# Mutations in a minibinder directed at TsaE

The site on tRNA threonylcarbamoyladenosine biosynthesis protein TsaE posed a mixed chemical problem. Hydrophobic side chains from strands and helices lay beside loops bearing acidic residues, so a binder had to cover nonpolar surface without stranding polar groups away from water.

Target sequence: MEAPHDPSPPPPPPGQLPTPRPAATAARTVTVETADQMRELGRRLAAVLRAGDLVLLTGELGAGKTTLTRGLGAGLAVRGDVTSPTFVIARVHPPLGEGPPLVHVDAYRLGGGLEEMEDLDLDVSLPESVVVVEWGEGRVEELTEDRLHVVIERASGDATGPGVDERVVRLTGVGPRWVGAELPTL

The starting design was a 63-residue, three-helix minibinder: MSDEEVFVAYVTAYWEYQRRGGRLSWKTFRRRFLEAFREIERELGPGIPPAAMMEELRRRLLQ

Modelled complex:
Amino acid sequence: MEAPHDPSPPPPPPGQLPTPRPAATAARTVTVETADQMRELGRRLAAVLRAGDLVLLTGELGAGKTTLTRGLGAGLAVRGDVTSPTFVIARVHPPLGEGPPLVHVDAYRLGGGLEEMEDLDLDVSLPESVVVVEWGEGRVEELTEDRLHVVIERASGDATGPGVDERVVRLTGVGPRWVGAELPTL
Amino acid sequence: MSDEEVFVAYVTAYWEYQRRGGRLSWKTFRRRFLEAFREIERELGPGIPPAAMMEELRRRLLQ
């Protein structure tokens, strides 16, 4: 009995998938059931991040973007509370020790146009930092070629059970930095 | 491109610029970025796809 196809894609299965393209990058999907798990995922993500990494973090308001970033900041051992940048576009969190700083950017704050960029003072070397950009809507993935894209989606609109609010987190590493990378799970 | 998309493009370009050894300050690089962005829109039209905009920005800013 022969394999139904050469080492390339097997003919019978392709017809059942909507025109998928194989990812050229690392990818991982993680189910997250609690805020504590979201923070832990962020902490584990920090273990694979390096100075110079760019993280694009997408999700609706309240989906868990800042919770994930808080976990990431804890994993990088940065100074200060990581909270959504309120009336500023970006905040720099210096490391407590030898690690890279965290630069936390909230692109939602540009509602008043690019003039708000003049309030930013990114007196930090971005290639020596981990940069997290929170993004809610729109298409930012075409703007970068070397990034970790993190998408947080709610699983359902309804609350279920006490304190449980499920999310699906999709991690996609794009570019030479991420080829063959092992992305975390819980 | 929306203002949010332009901002992300700016952060990305500045990050790449610094990684290539560029030393302009945030404010100086921002001015060059905005100038380049407007020139590209003038030359290629405001409907330019974001990926093509980034390619042109990189060509002009990162040399």
């Amino acid at each position: 009995m022969e394999a139904p196809h050469d080492p390339s894609p097997p003919p019978p299965p392709p017809g059942q998938l909507p025109t998928p393209r194989p990812a050229a990058t690392a990818a991982r999907t993680v189910t997250v059931e609690t805020a504590d798990q979201m923070r832990e995922l962020g902490r584990r993500l920090a273990a694979v991040l390096r100075a110079g990494d760019l993280v694009l973090l997408t999700g609706e308001l309240g989906a868990g973007k800042t919770t994930l970033t808080r976990g990431l900041g804890a994993g990088l051992a940065v100074r200060g509370d990581v909270t959504s940048p309120t009336f500023v576009i970006a905040r720099v969190h210096p490391p407590l020790g030898e690690g890279p700083p965290l630069v936390h950017v909230d692109a939602y704050r540009l509602g008043g146009g690019l003039e708000e960029m003049e309030d930013l003072d990114l007196d930090v070397s971005l290639p020596e930092s981990v940069v997290v950009v929170e993004w809610g809507e729109g298409r930012v993935e075409e703007l970068t070629e070397d990034r970790l894209h993190v998408v947080i989606e709610r699983a359902s609109g309804d609350a279920t059970g006490p304190g449980v609010d499920e999310r699906v987190v999709r991690l996609t590493g794009v570019g030479p930095r991420w080829v063959g990378a092992e992305l975390p799970t819980l | 491109m929306s203002d949010e998309e332009v901002f992300v493009a700016y952060v990305t370009a500045y990050w790449e610029y610094q990684r290539r050894g560029g030393r302009l300050s945030w404010k100086t690089f921002r001015r060059r970025f905005l100038e380049a962005f407007r020139e590209i829109e003038r030359e290629l039209g405001p409907g330019i796809p974001p990926a093509a905009m980034m390619e042109e920005l990189r060509r002009r800013l990162l040399q």

All structures and mutation effects were computed, not measured. Each candidate was made from, and compared with, the best design so far, called the baseline.

(1) Within the binder, E5N, F7H and M54Q together greatly decreased predicted affinity. In the baseline, binder F7 lay among target I89, V105, L110, M117 and L120, while E5 met target W135 and M54 met target L143. The candidate could not be placed reliably, leaving its contacts unknown. Putting polar histidine and glutamine against hydrophobic surface may have been costly, but the mutations were not separated. None was kept.

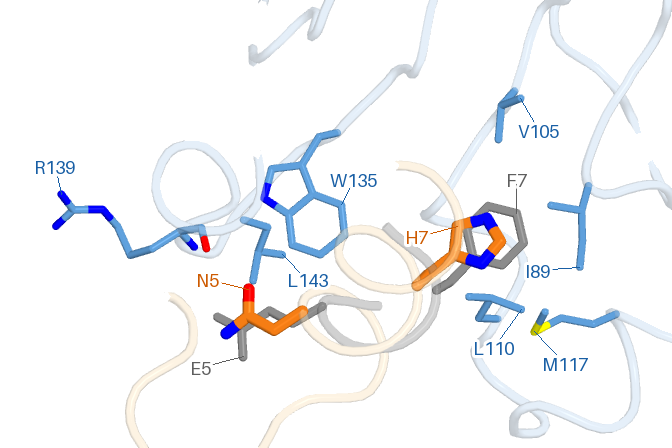
F7H and E5N overlaid on the baseline pose near target I89, V105, M117 and W135, with old side chains gray, new ones orange and target residues blue. Each close-up shows one of several predicted models, with close polar atoms joined by dashes; a bond that most other predictions lack is treated as absent in the text.

(2) The next candidate carried E4F, E5W and P50K, and its modelled affinity was lower than the baseline's. Binder E4 had rested against target A107 and W135, E5 against target W135, and P50 against target L143. No dependable binding geometry emerged. Although aromatic rings can suit such nonpolar neighbours, adjacent bulky residues may have crowded the start of helix 1. The baseline stood.

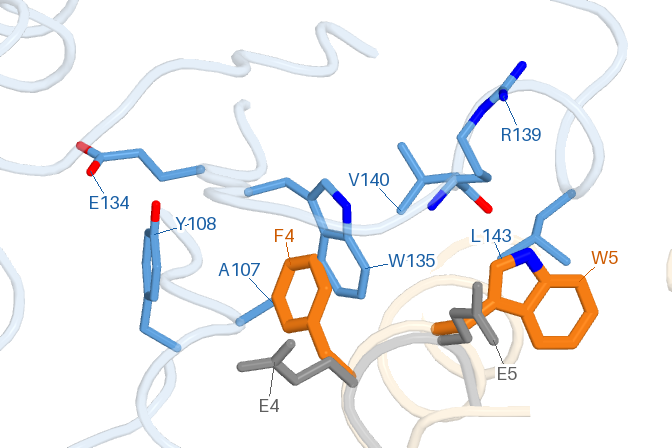
E4F and E5W overlaid on the baseline pose, with target A107, Y108, W135 and L143.

(3) D3E with W15A did not appreciably move predicted binding. The longer glutamate at binder position 3 turned a glancing approach to target L110 and G113 into full contact. Alanine at position 15 still met target L126 but lost the tryptophan's packing and backbone hydrogen bond with target G52. Either both changes were minor or they offset each other, and neither was retained.

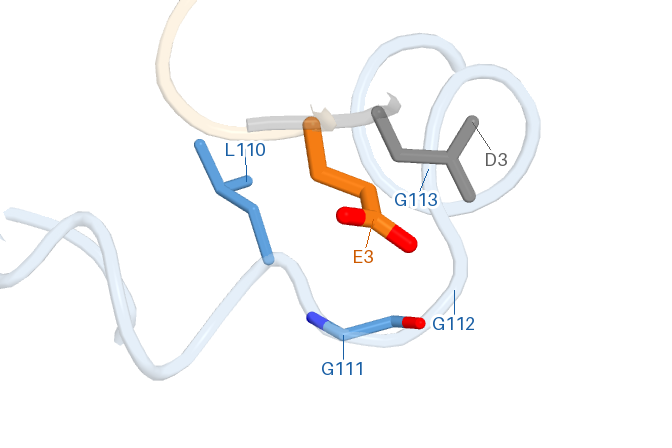
D3E beside the target stretch from L110 to G113.

(4) Versus the baseline, the E4D and F7W candidate was predicted to bind worse. Its position on the target was uncertain, so only the earlier contacts offered clues. Aspartate shortened a side chain that had reached target A107 and W135, and tryptophan enlarged one already surrounded by target I89, V105, M117 and their neighbours. Lost reach or crowding could have been responsible. The pair was dropped.

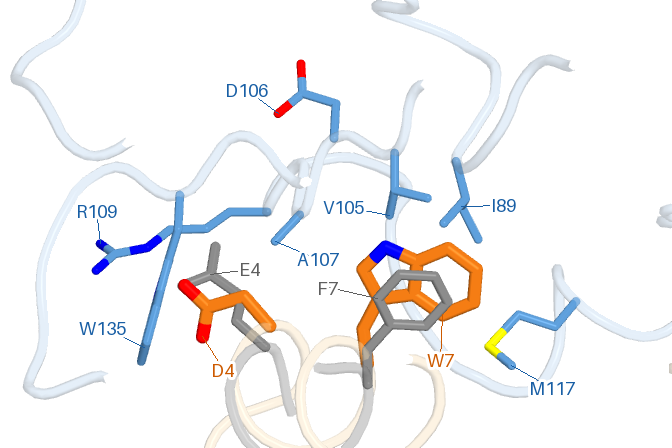
F7W and E4D with target I89, V105, A107, M117 and W135.

(5) The binder mutations A9L, W26A and M54L left computed affinity about the same. Binder W26 had lain against target M117, L120 and L122, hydrogen-bonding to the M117 and L120 backbone, whereas alanine only grazed L122. Target L143 stayed in contact with binder position 9, nearly lost position 54, and gained a backbone hydrogen bond from binder T12. The large indole thus appeared dispensable, at least in this combination. The baseline was unchanged.

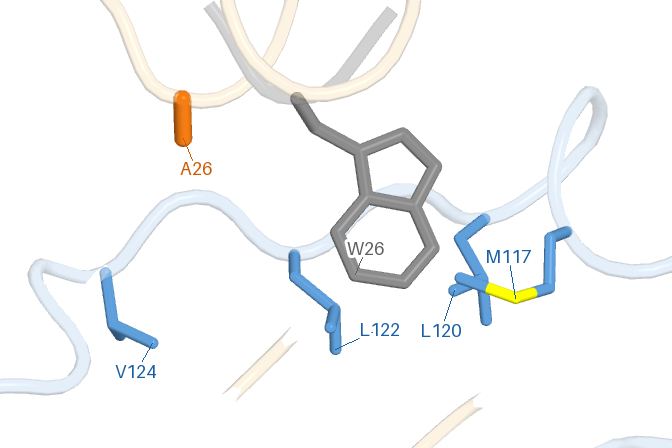
W26A with target M117, L120, L122 and V124.

(6) With R19V, expected affinity was neither raised nor lowered. Valine touched target P127 as arginine had, while binder P50 lost contact with target L143. This end of helix 1 apparently did not need a positive charge in this background. The mutation was not adopted.

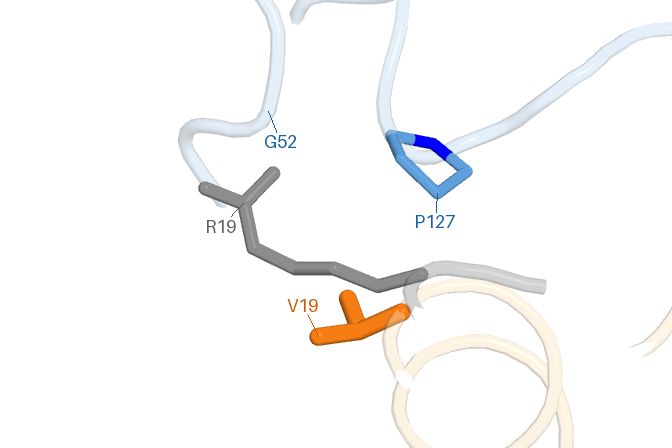
R19V near target G52 and P127.

(7) W26S with L44Y improved predicted binding. Serine in binder helix 2 gave up the tryptophan's contacts with target M117 and L120, remained against target L122, and hydrogen-bonded to the L122 backbone and to target D123. Binder Y10, Y14 and W15 gained contacts with target L120, L122 and L54, respectively. A small hydroxyl side chain plausibly suited this acidic loop, offering bonds that the earlier alanine could not. Position 44 had no consistent target contact before or after, but an indirect contribution could not be excluded. Both mutations entered the baseline.

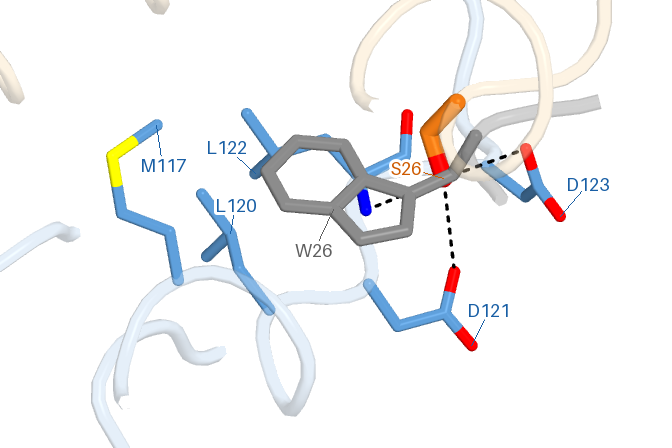
W26S with target M117 and the loop from L120 to D123.

(8) Against the new baseline, D3E alone was predicted to bind equally well. Glutamate preserved the aspartate's contact with target G113 and added a hydrogen bond to its backbone, amid gains and losses elsewhere along helix 1. The added bond may simply have replaced one to water. Aspartate was retained.

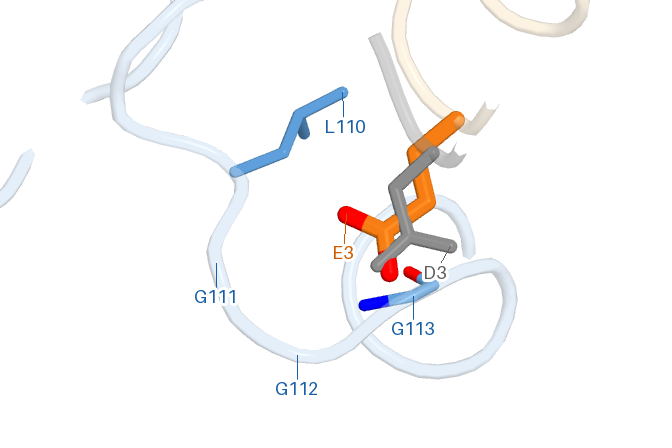
D3E with target L110, G111, G112 and G113.

(9) Within the binder, V8W, Q18F and R30K decreased predicted affinity. Binder V8 had sat against target W135 and L143. Q18 had hydrogen-bonded to the target backbone at V124 and L126, and R30 at M117, E118 and L120. The candidate gave no trustworthy pose, and each mutation was suspect: tryptophan added bulk, the phenylalanine side chain could not replace the amide's bonds, and lysine offered fewer donors than arginine. All were discarded.

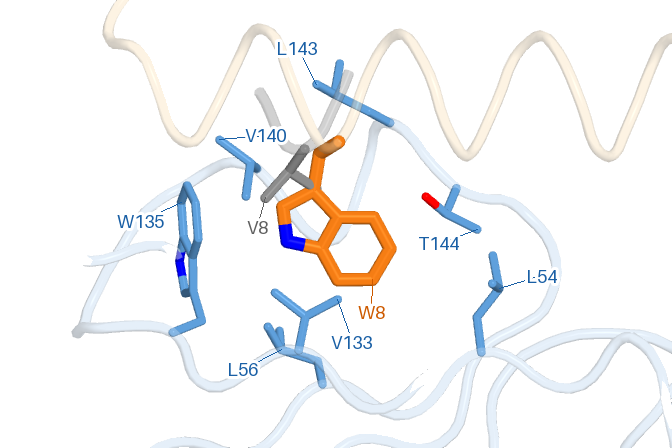
V8W among target L54, L56, V133, W135, V140 and L143.

(10) For L34F with R58E, modelled affinity stayed level with the baseline. Phenylalanine kept the leucine's contact with target M117 and also reached target E118. Glutamate at binder position 58 disengaged, forfeiting a salt bridge to target E145 and a hydrogen bond to the target L143 backbone. Those helix 3 interactions were perhaps of modest value, or were compensated by new packing. Neither mutation was carried forward.

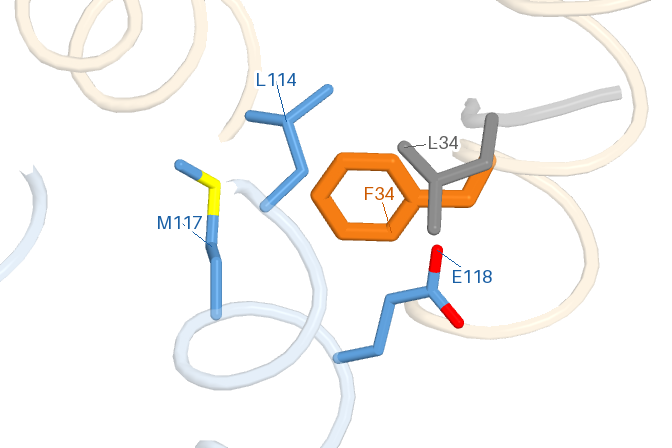
L34F beside target L114, M117 and E118.

(11) F7V improved computed binding to the target. Phenylalanine had touched target I89, V105, A107, L110, M117 and L120, of which valine kept only A107 and M117. Binder V8 gained contact with target L56, and binder S26 exchanged a hydrogen bond to target D123 for packing. The reduced contact at position 7 did not itself explain the gain. A compact nonpolar residue may have let helix 1 seat more comfortably, consistent with the poorer candidates containing histidine or tryptophan there. F7V joined the baseline.

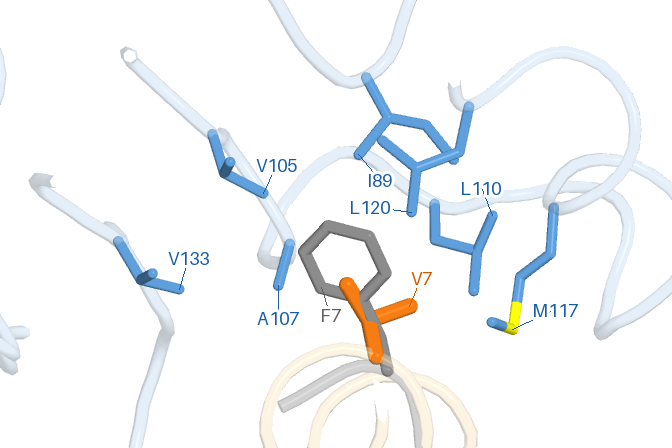
F7V with target I89, V105, A107, L110, M117 and L120.

(12) Versus that baseline, T12H was expected to bind about as well. Histidine lay against target L54 and T144, just as threonine had, suggesting room for a larger residue. Additional contacts from binder E5 and V7 brought no evident benefit, and threonine stayed.

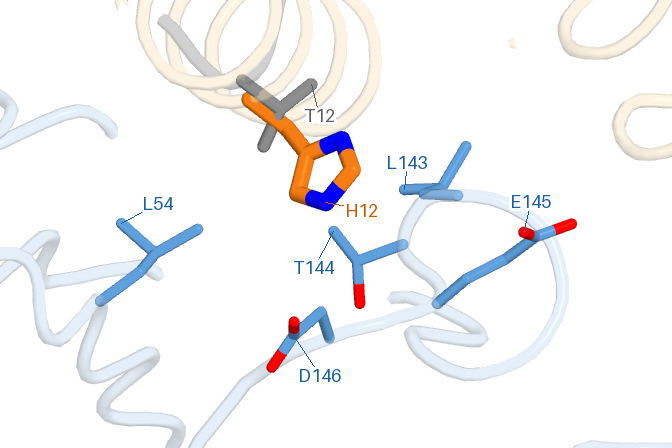
T12H near target L54, L143, T144 and D146.

(13) The A51H mutation did not alter the binder's predicted affinity. Both alanine and histidine merely brushed target E142, so this helix 3 position probably lay too far toward the rim to matter much. The mutation was set aside.

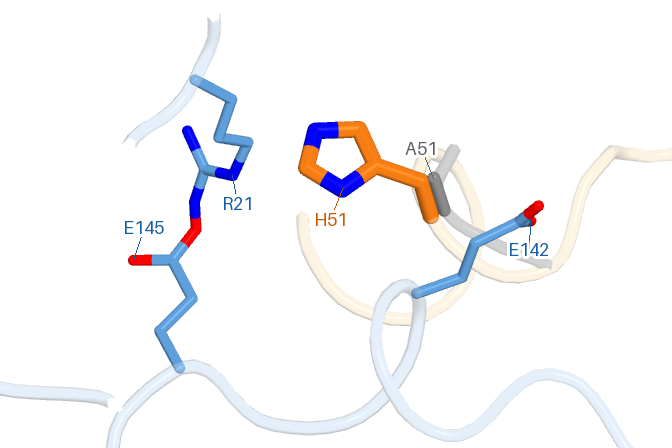
A51H with target R21, E142 and E145.

(14) With W15Y, computed affinity neither rose nor fell appreciably. Tyrosine preserved the hydrogen bond to the target G52 backbone and the contact with target L126, while trading target L54 and D146 for P127. As another aromatic hydrogen-bond donor, it seemed able to fill much the same role. The baseline kept tryptophan.

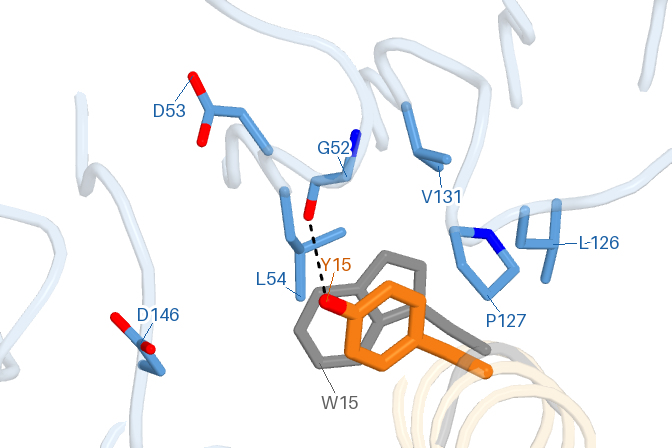
W15Y among target G52, L54, L126, P127 and D146.

(15) T12I, Y14W and R23K together greatly improved predicted binding. Binder W14 retained the tyrosine's packing against target L122 and L126 and added a hydrogen bond to the L122 backbone. Binder I12 kept target T144 but lost target L54, and loop position 23 made no lasting target contact with either side chain. An indole that both covered the leucines and bonded to the backbone offered a plausible explanation, although no candidate isolated it. All three mutations were carried forward.

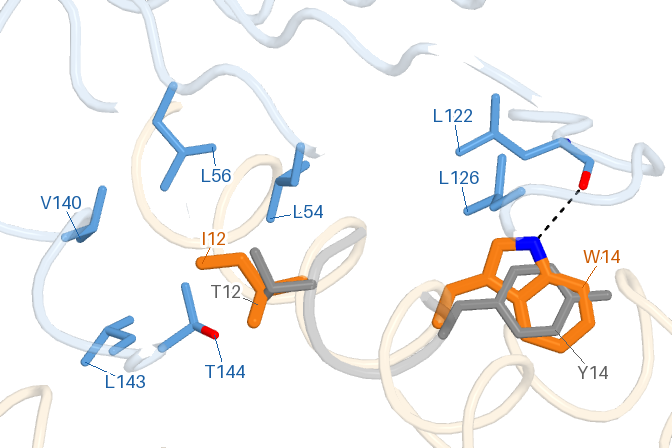
T12I and Y14W with target L54, L122, L126 and T144.

(16) Versus the baseline, the E4Q, E5L and F33L candidate was predicted to bind worse. Glutamine at binder position 4 kept target A107 and gained W135, but lost target Y108 and a hydrogen bond to the target G136 backbone. Leucine at position 5 left target G138, kept V140, and added W135 and L143. Position 33 lost its faint contact with target M117. Hydrogen bonds from binder E16 to target T144 and from binder Q18 to target L126 also disappeared. The extra nonpolar contact apparently failed to repay these losses, and the mutations were not kept.

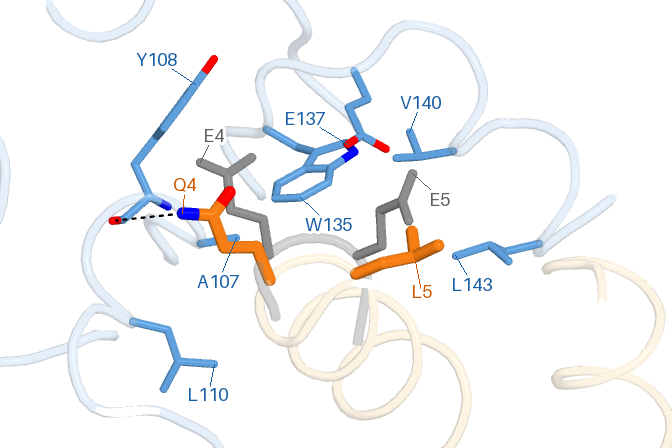
E4Q and E5L with target A107, Y108, W135, V140 and L143.

The best design was candidate 15, which carried F7V, T12I, Y14W, R23K, W26S and L44Y and was predicted to bind far better than the starting design, with a confidently modelled interface.

Final sequence: MSDEEVVVAYVIAWWEYQRRGGKLSSKTFRRRFLEAFREIEREYGPGIPPAAMMEELRRRLLQ

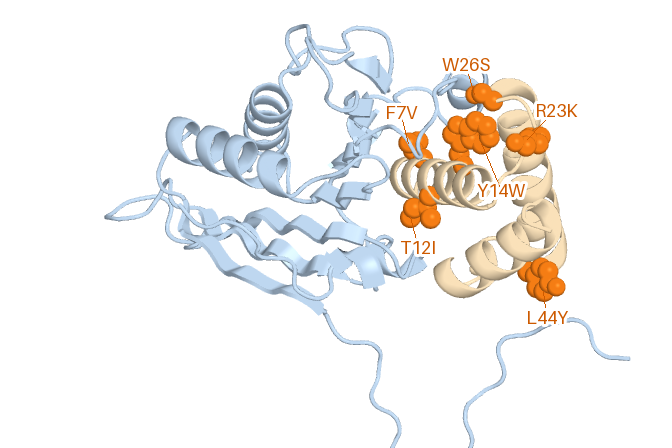
The final complex, with the target pale blue, the binder pale orange and side chains that differ from the start shown as orange spheres.

The predictions favored an interface carried mainly by binder helix 1, with compact nonpolar residues at its centre. V7 met target A107, L110 and M117, while V8 and V11 together covered target V105, V133, W135 and V140. Farther along, the favored side chains combined packing with hydrogen bonds to the target backbone: binder W14 at target L122, tryptophan or tyrosine at position 15 at target G52, and Q18 at target V124 and L126. On helix 2, the preferred design placed a small polar S26 beside target D123 and used R30 to bond to the backbone of target M117, E118 and L120.

Changes at binder positions 3, 19 and 51 made little predicted difference. The predictions disfavored combinations that put tryptophan at position 7 or 8 or histidine at 7, replaced Q18 and R30, or altered the glutamates at 4 and 5, although each of these cautions rested on mutations made together.